Designing a minibinder against an L-xylulose reductase-like protein

Our target is an L-xylulose reductase-like protein from Bilateria, possibly a single domain of it: MADYDRTMDVNVRSVVRLTQLCVPHLSMTKGAVVNVSSLAGIRAFSDHLANCMSKAALDQFTRCVALELAPKQVRDNSVNPGLIQKEMLRRFGLNKEEYAKMIQGRVGEVSEVAKTIAFLASPDASFITGALVPLDGGRHLMCPR

Our starting binder has 63 residues: SSSEIKLEEYYIDENGVYVFEFTVPFSEEDPSRLVIVFPPPKVSMEENLEFLKEALEELKDYN

A model of the two together, with the target as the first chain:
């Protein structure tokens, strides 16, 4: 499965290794990390096996790093965006049925993701570490039954 | 591949914190992102960039 191997290599192995290489510098500076994961790390989606697995692995990596580096005052958090309004989505749109699956009845804006990332990276989030923050208008709470 | 993770943007934010944004290109249309922050005053922006340059080169070797 070349697609599975590429997905894990890009989404997981690369992020893990870069983060590990940065640990000494993060520890010295008391830095912070924000991983941009996905709703796919929290909920399963049909035909997205490799992506779902990779984002779930990344989410647990966030928690492991947060645990290991908390004594060094280094924070590690994740944002888990759902469907976000981007150029490609704007061109193809969503049908009425897809919007109804979103509790807030809309897609998120790129700026809403950016603001959450900035908050988690800032001193205003000094007591937040190991958090996986859904940015999906509540979609992760939907029970399909 | 993992060799394609790159430092996309860096700046000093309103709190004086050095922010480094990496693109993890899963695809051109839906790249993943990683944000790393090194607060001052321990090191300069130039020292942070040199460290990250070395880390990114080392990442290519781990494949």
């Amino acid at each position: 499965m070349a697609d599975y191997d590429r997905t894990m290599d890009v989404n997981v192995r690369s992020v893990v290794r870069l983060t590990q290489l940065c640990v000494p510098h993060l520890s010295m500076t008391k830095g912070a990390v924000v991983n941009v994961s996905s709703l796919a790390g929290i909920r399963a989606f049909s035909d997205h096996l490799a992506n779902c697995m990779s984002k779930a692995a990344l989410d647990q990596f966030t928690r492991c790093v947060a645990l290991e580096l908390a004594p060094k005052q280094v924070r590690d958090n994740s944002v888990n965006p759902g469907l976000i309004q981007k150029e490609m989505l704007r061109r193809f749109g969503l049908n009425k049925e897809e919007y109804a699956k979103m509790i807030q009845g809309r897609v998120g804006e790129v700026s809403e993701v950016a603001k959450t990332i900035a908050f988690l990276a800032s001193p205003d989030a000094s007591f937040i570490t190991g958090a996986l923050v859904p940015l999906d208008g509540g979609r992760h709470l939907m029970c399909p039954r | 591949s993992s060799s394609e993770i790159k430092l996309e943007e860096y700046y000093i934010d309103e709190n004086g914190v050095y922010v480094f944004e990496f693109t993890v290109p899963f695809s051109e249309e839906d790249p993943s992102r990683l944000v790393i922050v090194f607060p001052p005053p321990k090191v300069s922006m130039e020292e942070n960039l040199e460290f990250l340059k070395e880390a990114l080169e080392e990442l290519k070797d781990y494949n």

The site combines a target helix, which carries V10, L18, L21 and H25, with the strand running from A32 to V36. The binder pairs its third strand with that target strand and lays its own helix against the target's. Every structure and every change in binding here comes from computation, not experiment. Each round mutates the template, meaning the best design so far.

1. The E29->W variant's predicted grip on the target is no tighter or looser than before. This binder loop glutamate has no steady partner. Tryptophan reaches target H48 and makes a backbone hydrogen bond to target R91, but these contacts bring no clear benefit, so the template stays.

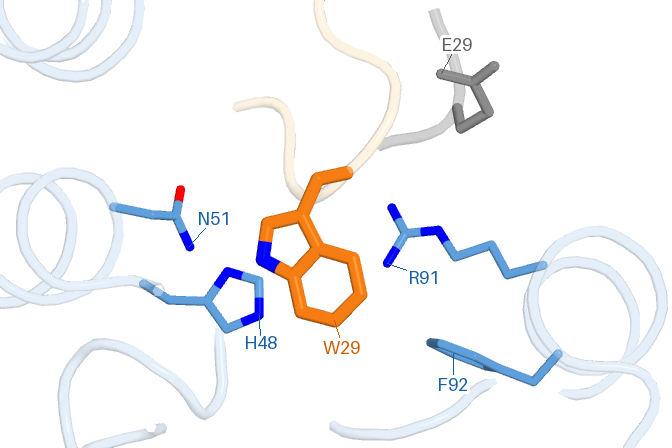
E29->W near target H48 and R91, with the old binder laid onto the new pose, the old side chain in gray, the new in orange and target residues in blue. Throughout, dashed lines are the polar contacts of just the one model drawn; the text goes by what most predictions agree on, which may be fewer bonds.

2. Next is F38->I, which is predicted to bind more loosely than the template. The phenylalanine, on the binder's third strand, rests against target H25, L26 and T29. Isoleucine yields no reliable pose to inspect, but a shorter, branched side chain plausibly cannot cover that patch. We keep F38.

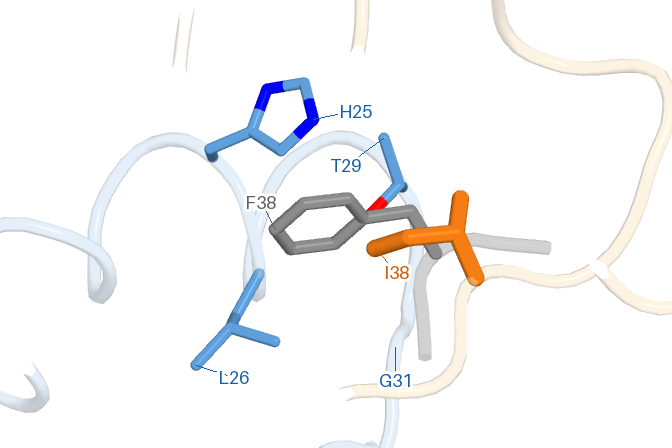
F38->I beside target H25, L26 and T29.

3. F51->Y/N63->Q is predicted to leave binding unchanged. On the binder's helix, tyrosine keeps the contact with target H25 and hydrogen-bonds to the backbone of L21, but gives up C22. The binder's terminal residue goes from grazing target D9 to grazing R13. Neither mutation is adopted.

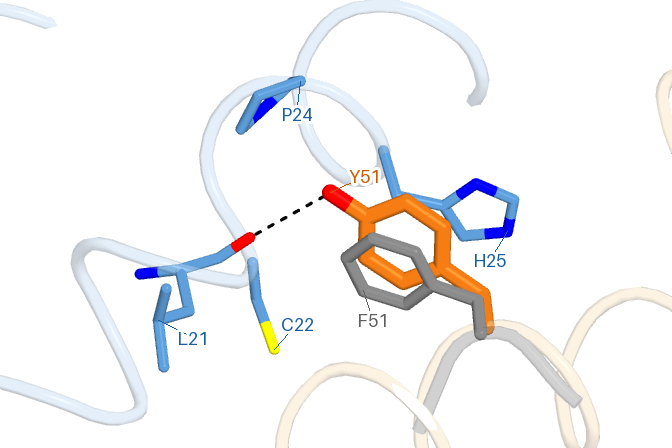
F51->Y among target L21, C22 and H25.

4. Let's talk about L56->M. It makes no real difference to modelled binding. Both side chains reach from the binder's helix to target L18, so a flexible hydrophobic residue seems able to do leucine's job. L56 stays.

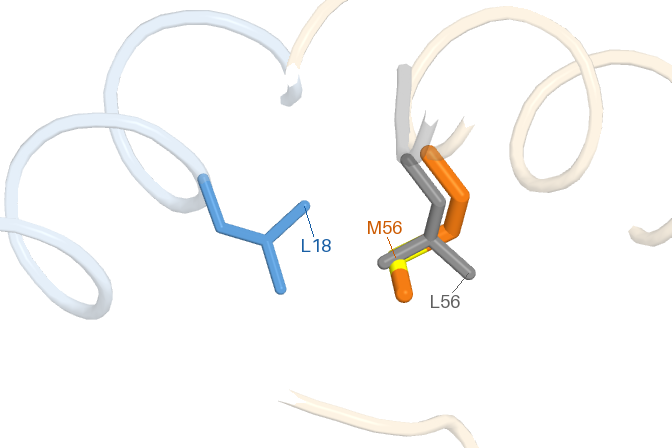
L56->M next to target L18.

5. With V37->N/N63->S, the predicted grip is looser, and no dependable pose emerges. Binder V37 pairs backbone to backbone with target A32 and nestles against it, whereas N63 only brushes target D9. Polar asparagine favors strands less than valine does, making it the likelier culprit, though the two mutations aren't separated. We discard both.

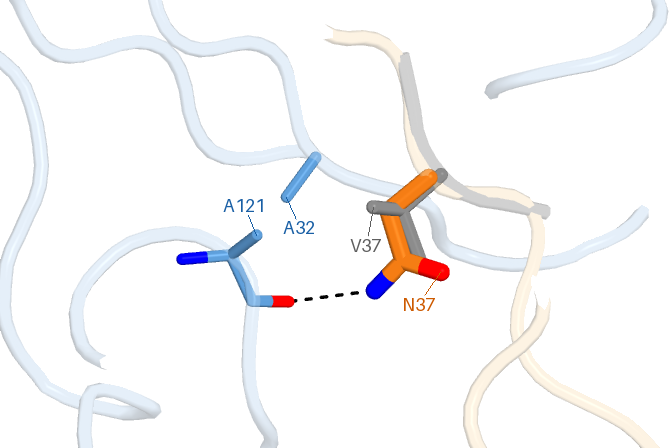
V37->N near target A32 and A121.

6. Now S3->Y/V17->N/F26->V, which is predicted to bind more tightly than the template. Tyrosine gives the binder's previously unengaged position 3 a contact with target R6. The smaller valine at loop position 26 keeps target V10 and adds N11, while the new asparagine only skims target P123. Binder D30 also gains hydrogen bonds to target N51 and K55, perhaps because its loop settles differently. We can't apportion the credit, and all three enter the template.

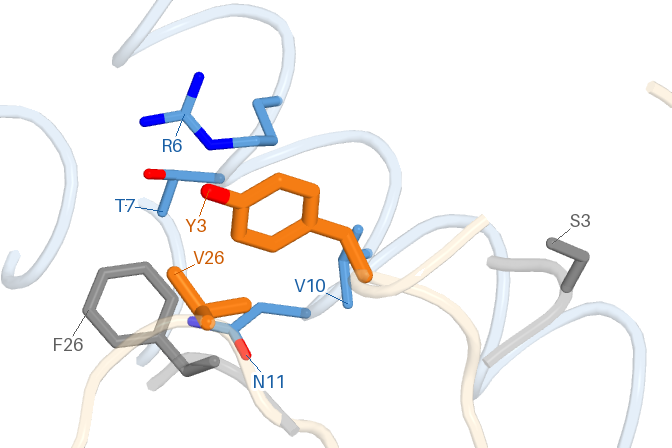
F26->V and S3->Y with target R6, V10 and N11.

7. In the computation, L34->Y is predicted to weaken binding. This binder strand leucine fits against target V15 and L18. Tyrosine keeps both, adds target V33 and N35, and hydrogen-bonds to T19. Yet binder D30 loses its bonds to target S38, N51 and K55. The bulky ring may shift the binder enough to disengage that loop, so more local contact need not make a better interface. We keep L34.

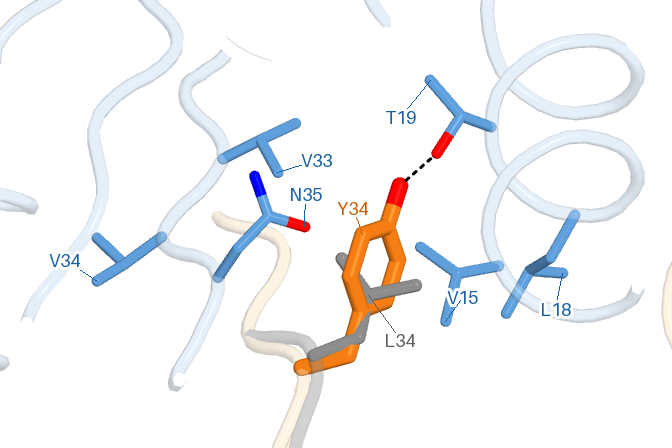
L34->Y among target V15, L18, T19, V33 and N35.

8. Consider I5->Q, which isn't expected to change binding. Glutamine preserves this binder loop residue's contacts with target S14 and L18, adds V15 and hydrogen-bonds to S14. Binder E4 gains a salt bridge to target R17, but binder D30 loses its bond to target N51. These and other small shifts apparently cancel, and the template stands.

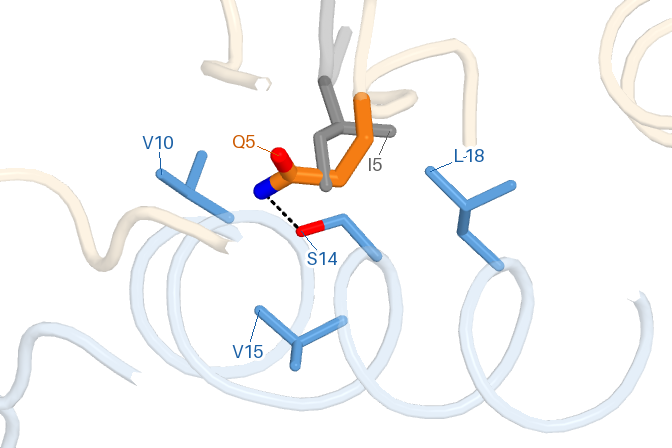
I5->Q beside target S14, V15 and L18.

9. The D30->Y/L34->F/A55->L variant's predicted grip is far looser, with no trustworthy pose. It removes the aspartate that bonds to target S38, N51 and K55, puts a ring against target V15 and L18, and enlarges the helix alanine facing target L21. Lost hydrogen bonds and crowding could both contribute. None of the three is kept.

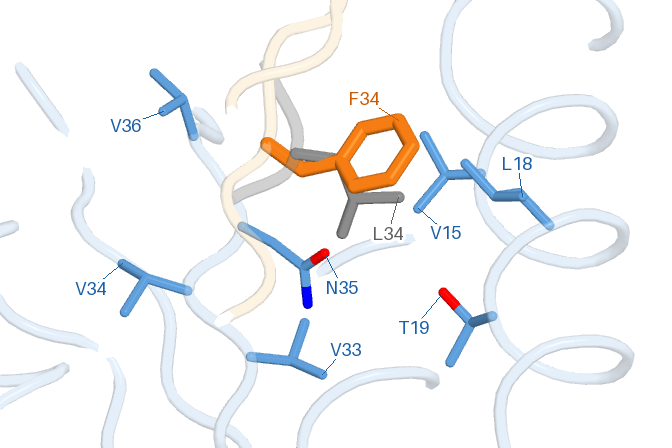
L34->F near target V15, L18 and V33.

10. On to V35->I/K42->Y, expected to be a tighter binder than the template. Isoleucine, another branched, strand-friendly residue, preserves the backbone pairing with target V34 and the contacts with V34 and I117. At binder loop position 42, lysine has no steady partner in this template, while tyrosine leans on target T29. Slightly fuller packing at either position could explain the gain. Both go forward.

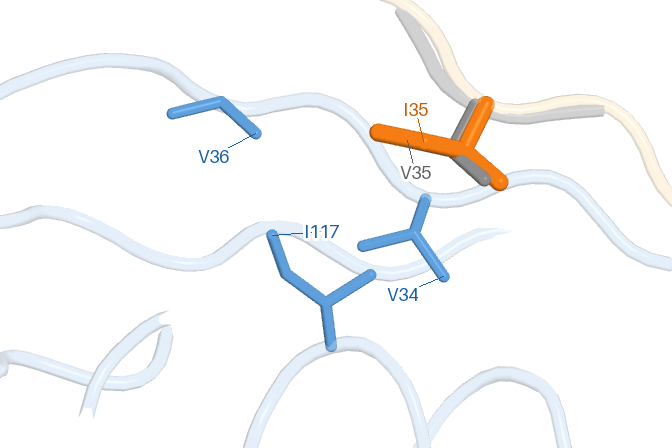
V35->I with target V34, V36 and I117.

11. Y3->P/S32->E/L34->F is computed to weaken binding greatly. Proline abandons the tyrosine's contacts with target R6 and V10. Glutamate trades the loop serine's hydrogen bonds to target N11 and K55 for a salt bridge to K55. Phenylalanine adds target V33 and N35, and binder D30 again loses its hydrogen bonds. That echoes round 7 and casts suspicion on the ring, though any of the three may contribute. The template stays.

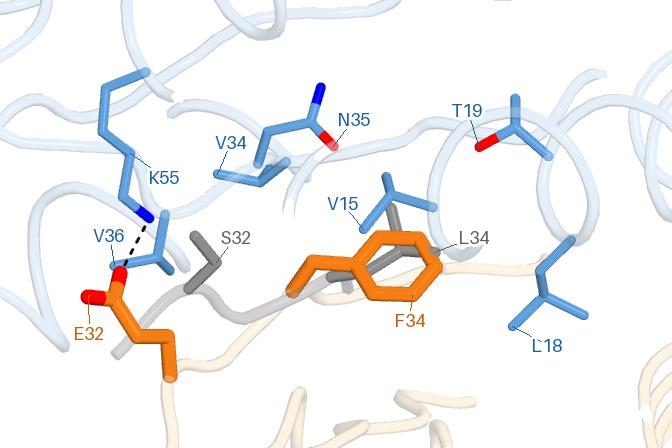
L34->F and S32->E with target V15, L18, N35 and K55.

12. Let's look at F51->Y/E58->Q/Y62->E, all on the binder's helix. Together they help predicted binding. Y51 hydrogen-bonds to the backbone of target L21, this time retaining both C22 and H25. Q58 touches target L21 as the glutamate did, and E62 turns a packing contact with target R17 into a salt bridge. Since Y51 brought no gain in round 3, the charge pairing is an attractive explanation, but it isn't isolated. All three join the template.

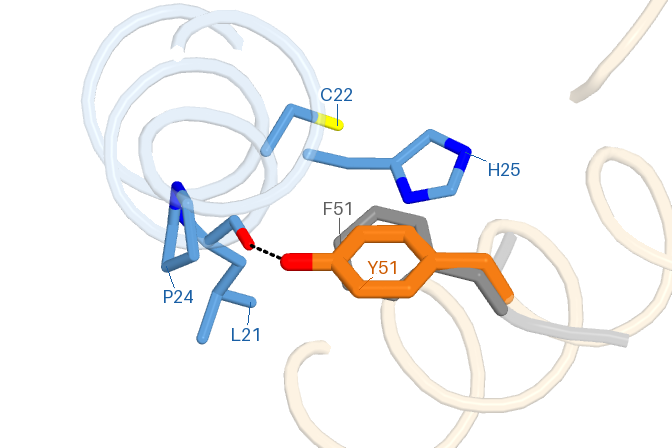
F51->Y with target L21, C22, P24 and H25.

13. The V43->S variant's modelled grip is tighter than before. Valine in this binder loop simply rests against target H25, whereas serine hydrogen-bonds to it. A small hydroxyl group seems to suit the histidine's polar ring, even though binder V24 loses touch with target N11. This mutation comes alone, so it earns the credit and enters the template.

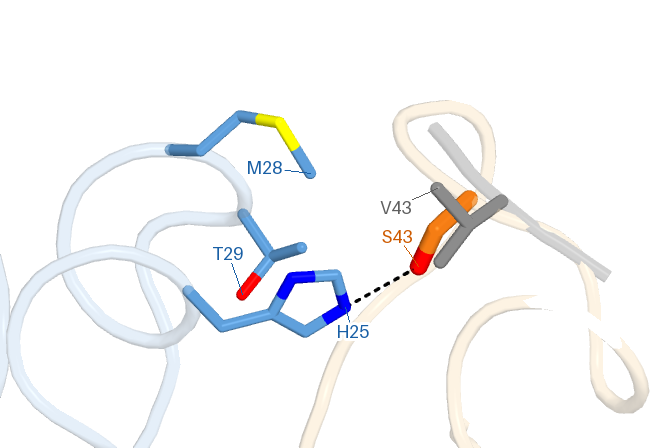
V43->S near target H25, M28 and T29.

14. Next comes Y3->W, probably indistinguishable from the template in predicted binding. Tryptophan holds on to target V10 but not R6, while binder L59 picks up target S14. Either aromatic residue seems acceptable near the binder's N-terminus, and we stay with tyrosine.

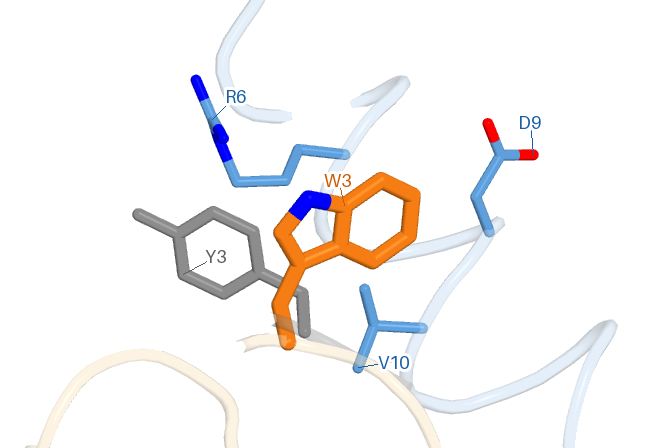
Y3->W beside target R6, D9 and V10.

15. The prediction for N15->D/S32->G/N63->Q is unchanged binding. Aspartate touches target P123 as asparagine did. Glycine gives up the serine's hydrogen bonds to target N11 and K55, and binder D30 loses its backbone bond to K55. The terminal residue switches its hydrogen bond from target R13 to S14. The contacts don't explain why the losses cost so little. Nothing is carried forward.

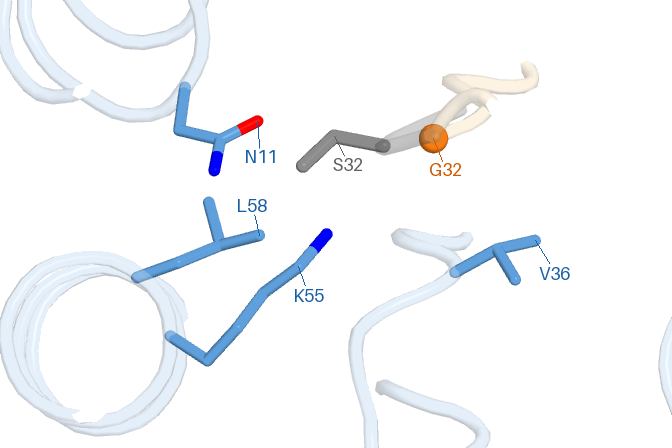
S32->G near target N11, V36 and K55.

16. What about E29->D/N63->Q? It doesn't change expected binding. Either acid at binder position 29 merely grazes target K86, and glutamine reduces the terminal hydrogen bond with target R13 to a faint contact. Both positions look peripheral, and the template holds.

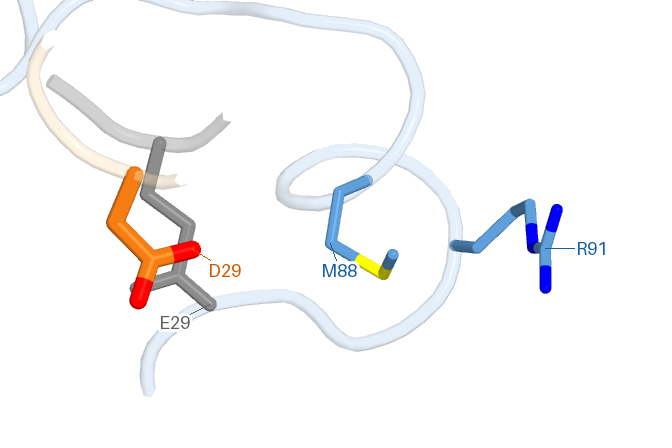
E29->D with target M88 and R91.

17. For F38->R/L56->E/N63->Q, the predicted grip is far looser, and no credible pose is found. Charges replace the hydrophobic residues covering target H25, L26 and T29 on one side and L18 on the other. Burying charge is costly, and Q63 appears in several neutral rounds, so the first two mutations are the likely causes. We drop all three.

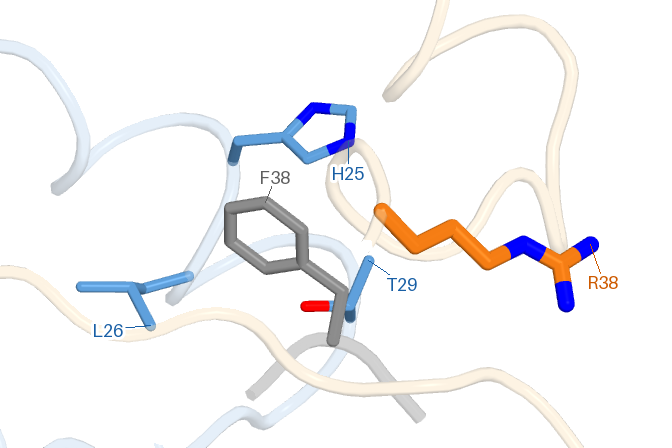
F38->R beside target H25, L26 and T29, with the variant laid onto the earlier design's pose.

18. Now D61->R, which is expected to bind much as the template does. Neither side chain at this binder helix position makes steady contact with the target, which is presumably why reversing the charge matters so little. D61 stays.

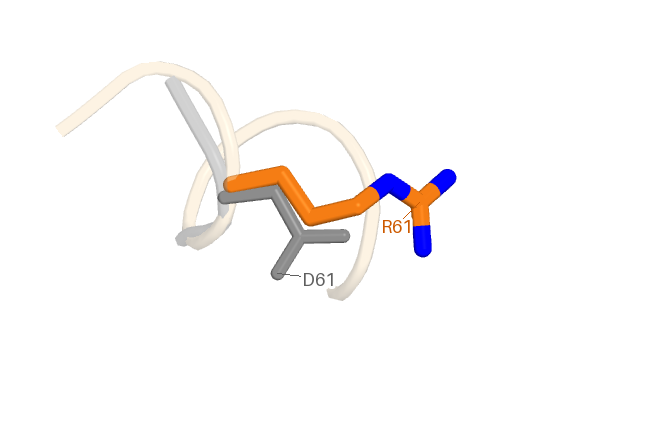
D61->R, with no target residue close enough to be drawn.

19. F38->L is computed to weaken binding. Leucine still meets target H25 and L26 but no longer reaches T29. Binder I36 and Y51 gain some packing, while binder S43 and N48 both lose their hydrogen bonds to target H25. The broad ring may both fill this patch and hold the histidine in register with its partners. We keep F38.

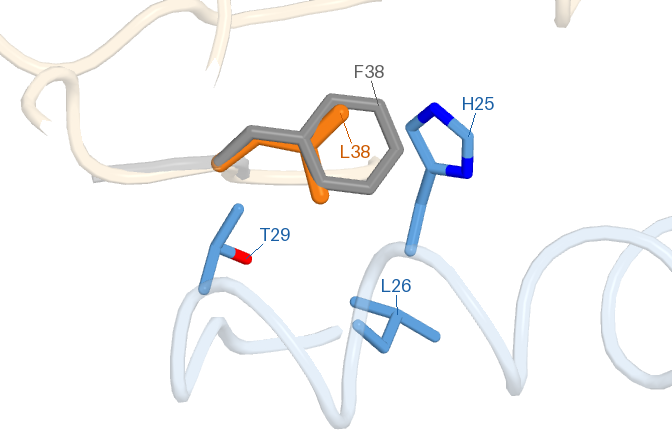
F38->L with target H25, L26 and T29.

The best design overall is the template from round 13, which carries the mutations of rounds 6, 10, 12 and 13. It is predicted to bind far better than the starting design, with a confidently modelled interface.

Its sequence is: SSYEIKLEEYYIDENGNYVFEFTVPVSEEDPSRLIIVFPPPYSSMEENLEYLKEALEQLKDEN

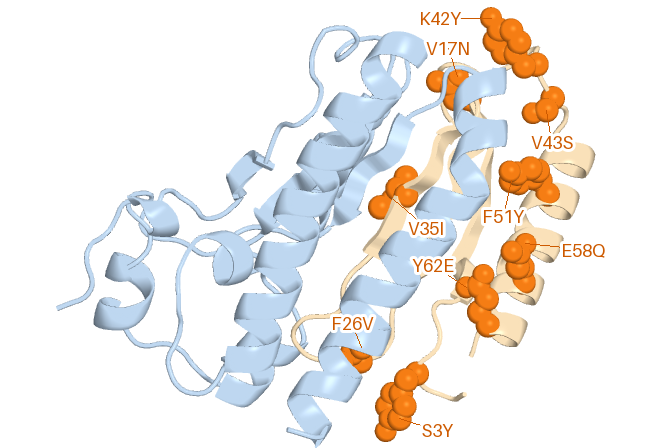
The final complex, with the target in pale blue, the binder in pale orange and side chains that differ from the start as orange spheres.

So what does this target want? The predictions favor a binder strand paired with target A32, V34 and V36, with branched hydrophobic residues at binder positions 35 and 37. They favor leucine at 34, against target V15 and L18, and phenylalanine at 38, across target H25, L26 and T29. Position 56 does equally well with leucine or methionine against target L18.

Around that core, the predictions favor well-placed polar partners. The clearest is binder S43, which joins N48 in bonding to target H25. Binder D30 bonds to target S38, N51 and K55, and losing all of those bonds accompanies weaker predicted binding. Binder E62 opposite target R17, tyrosines at 3, 42 and 51, and valine at 26 also belong to favored designs, though each arrives with other mutations. Positions 29, 61 and 63 seem to offer little leverage.

The predictions argue against an aromatic ring at 34 and a smaller aliphatic residue at 38. Less directly, they disfavor asparagine at 37 and charges at 38 or 56. Above all, they favor keeping the strand's fit intact, since extra contact in one place can come at the cost of hydrogen bonds elsewhere.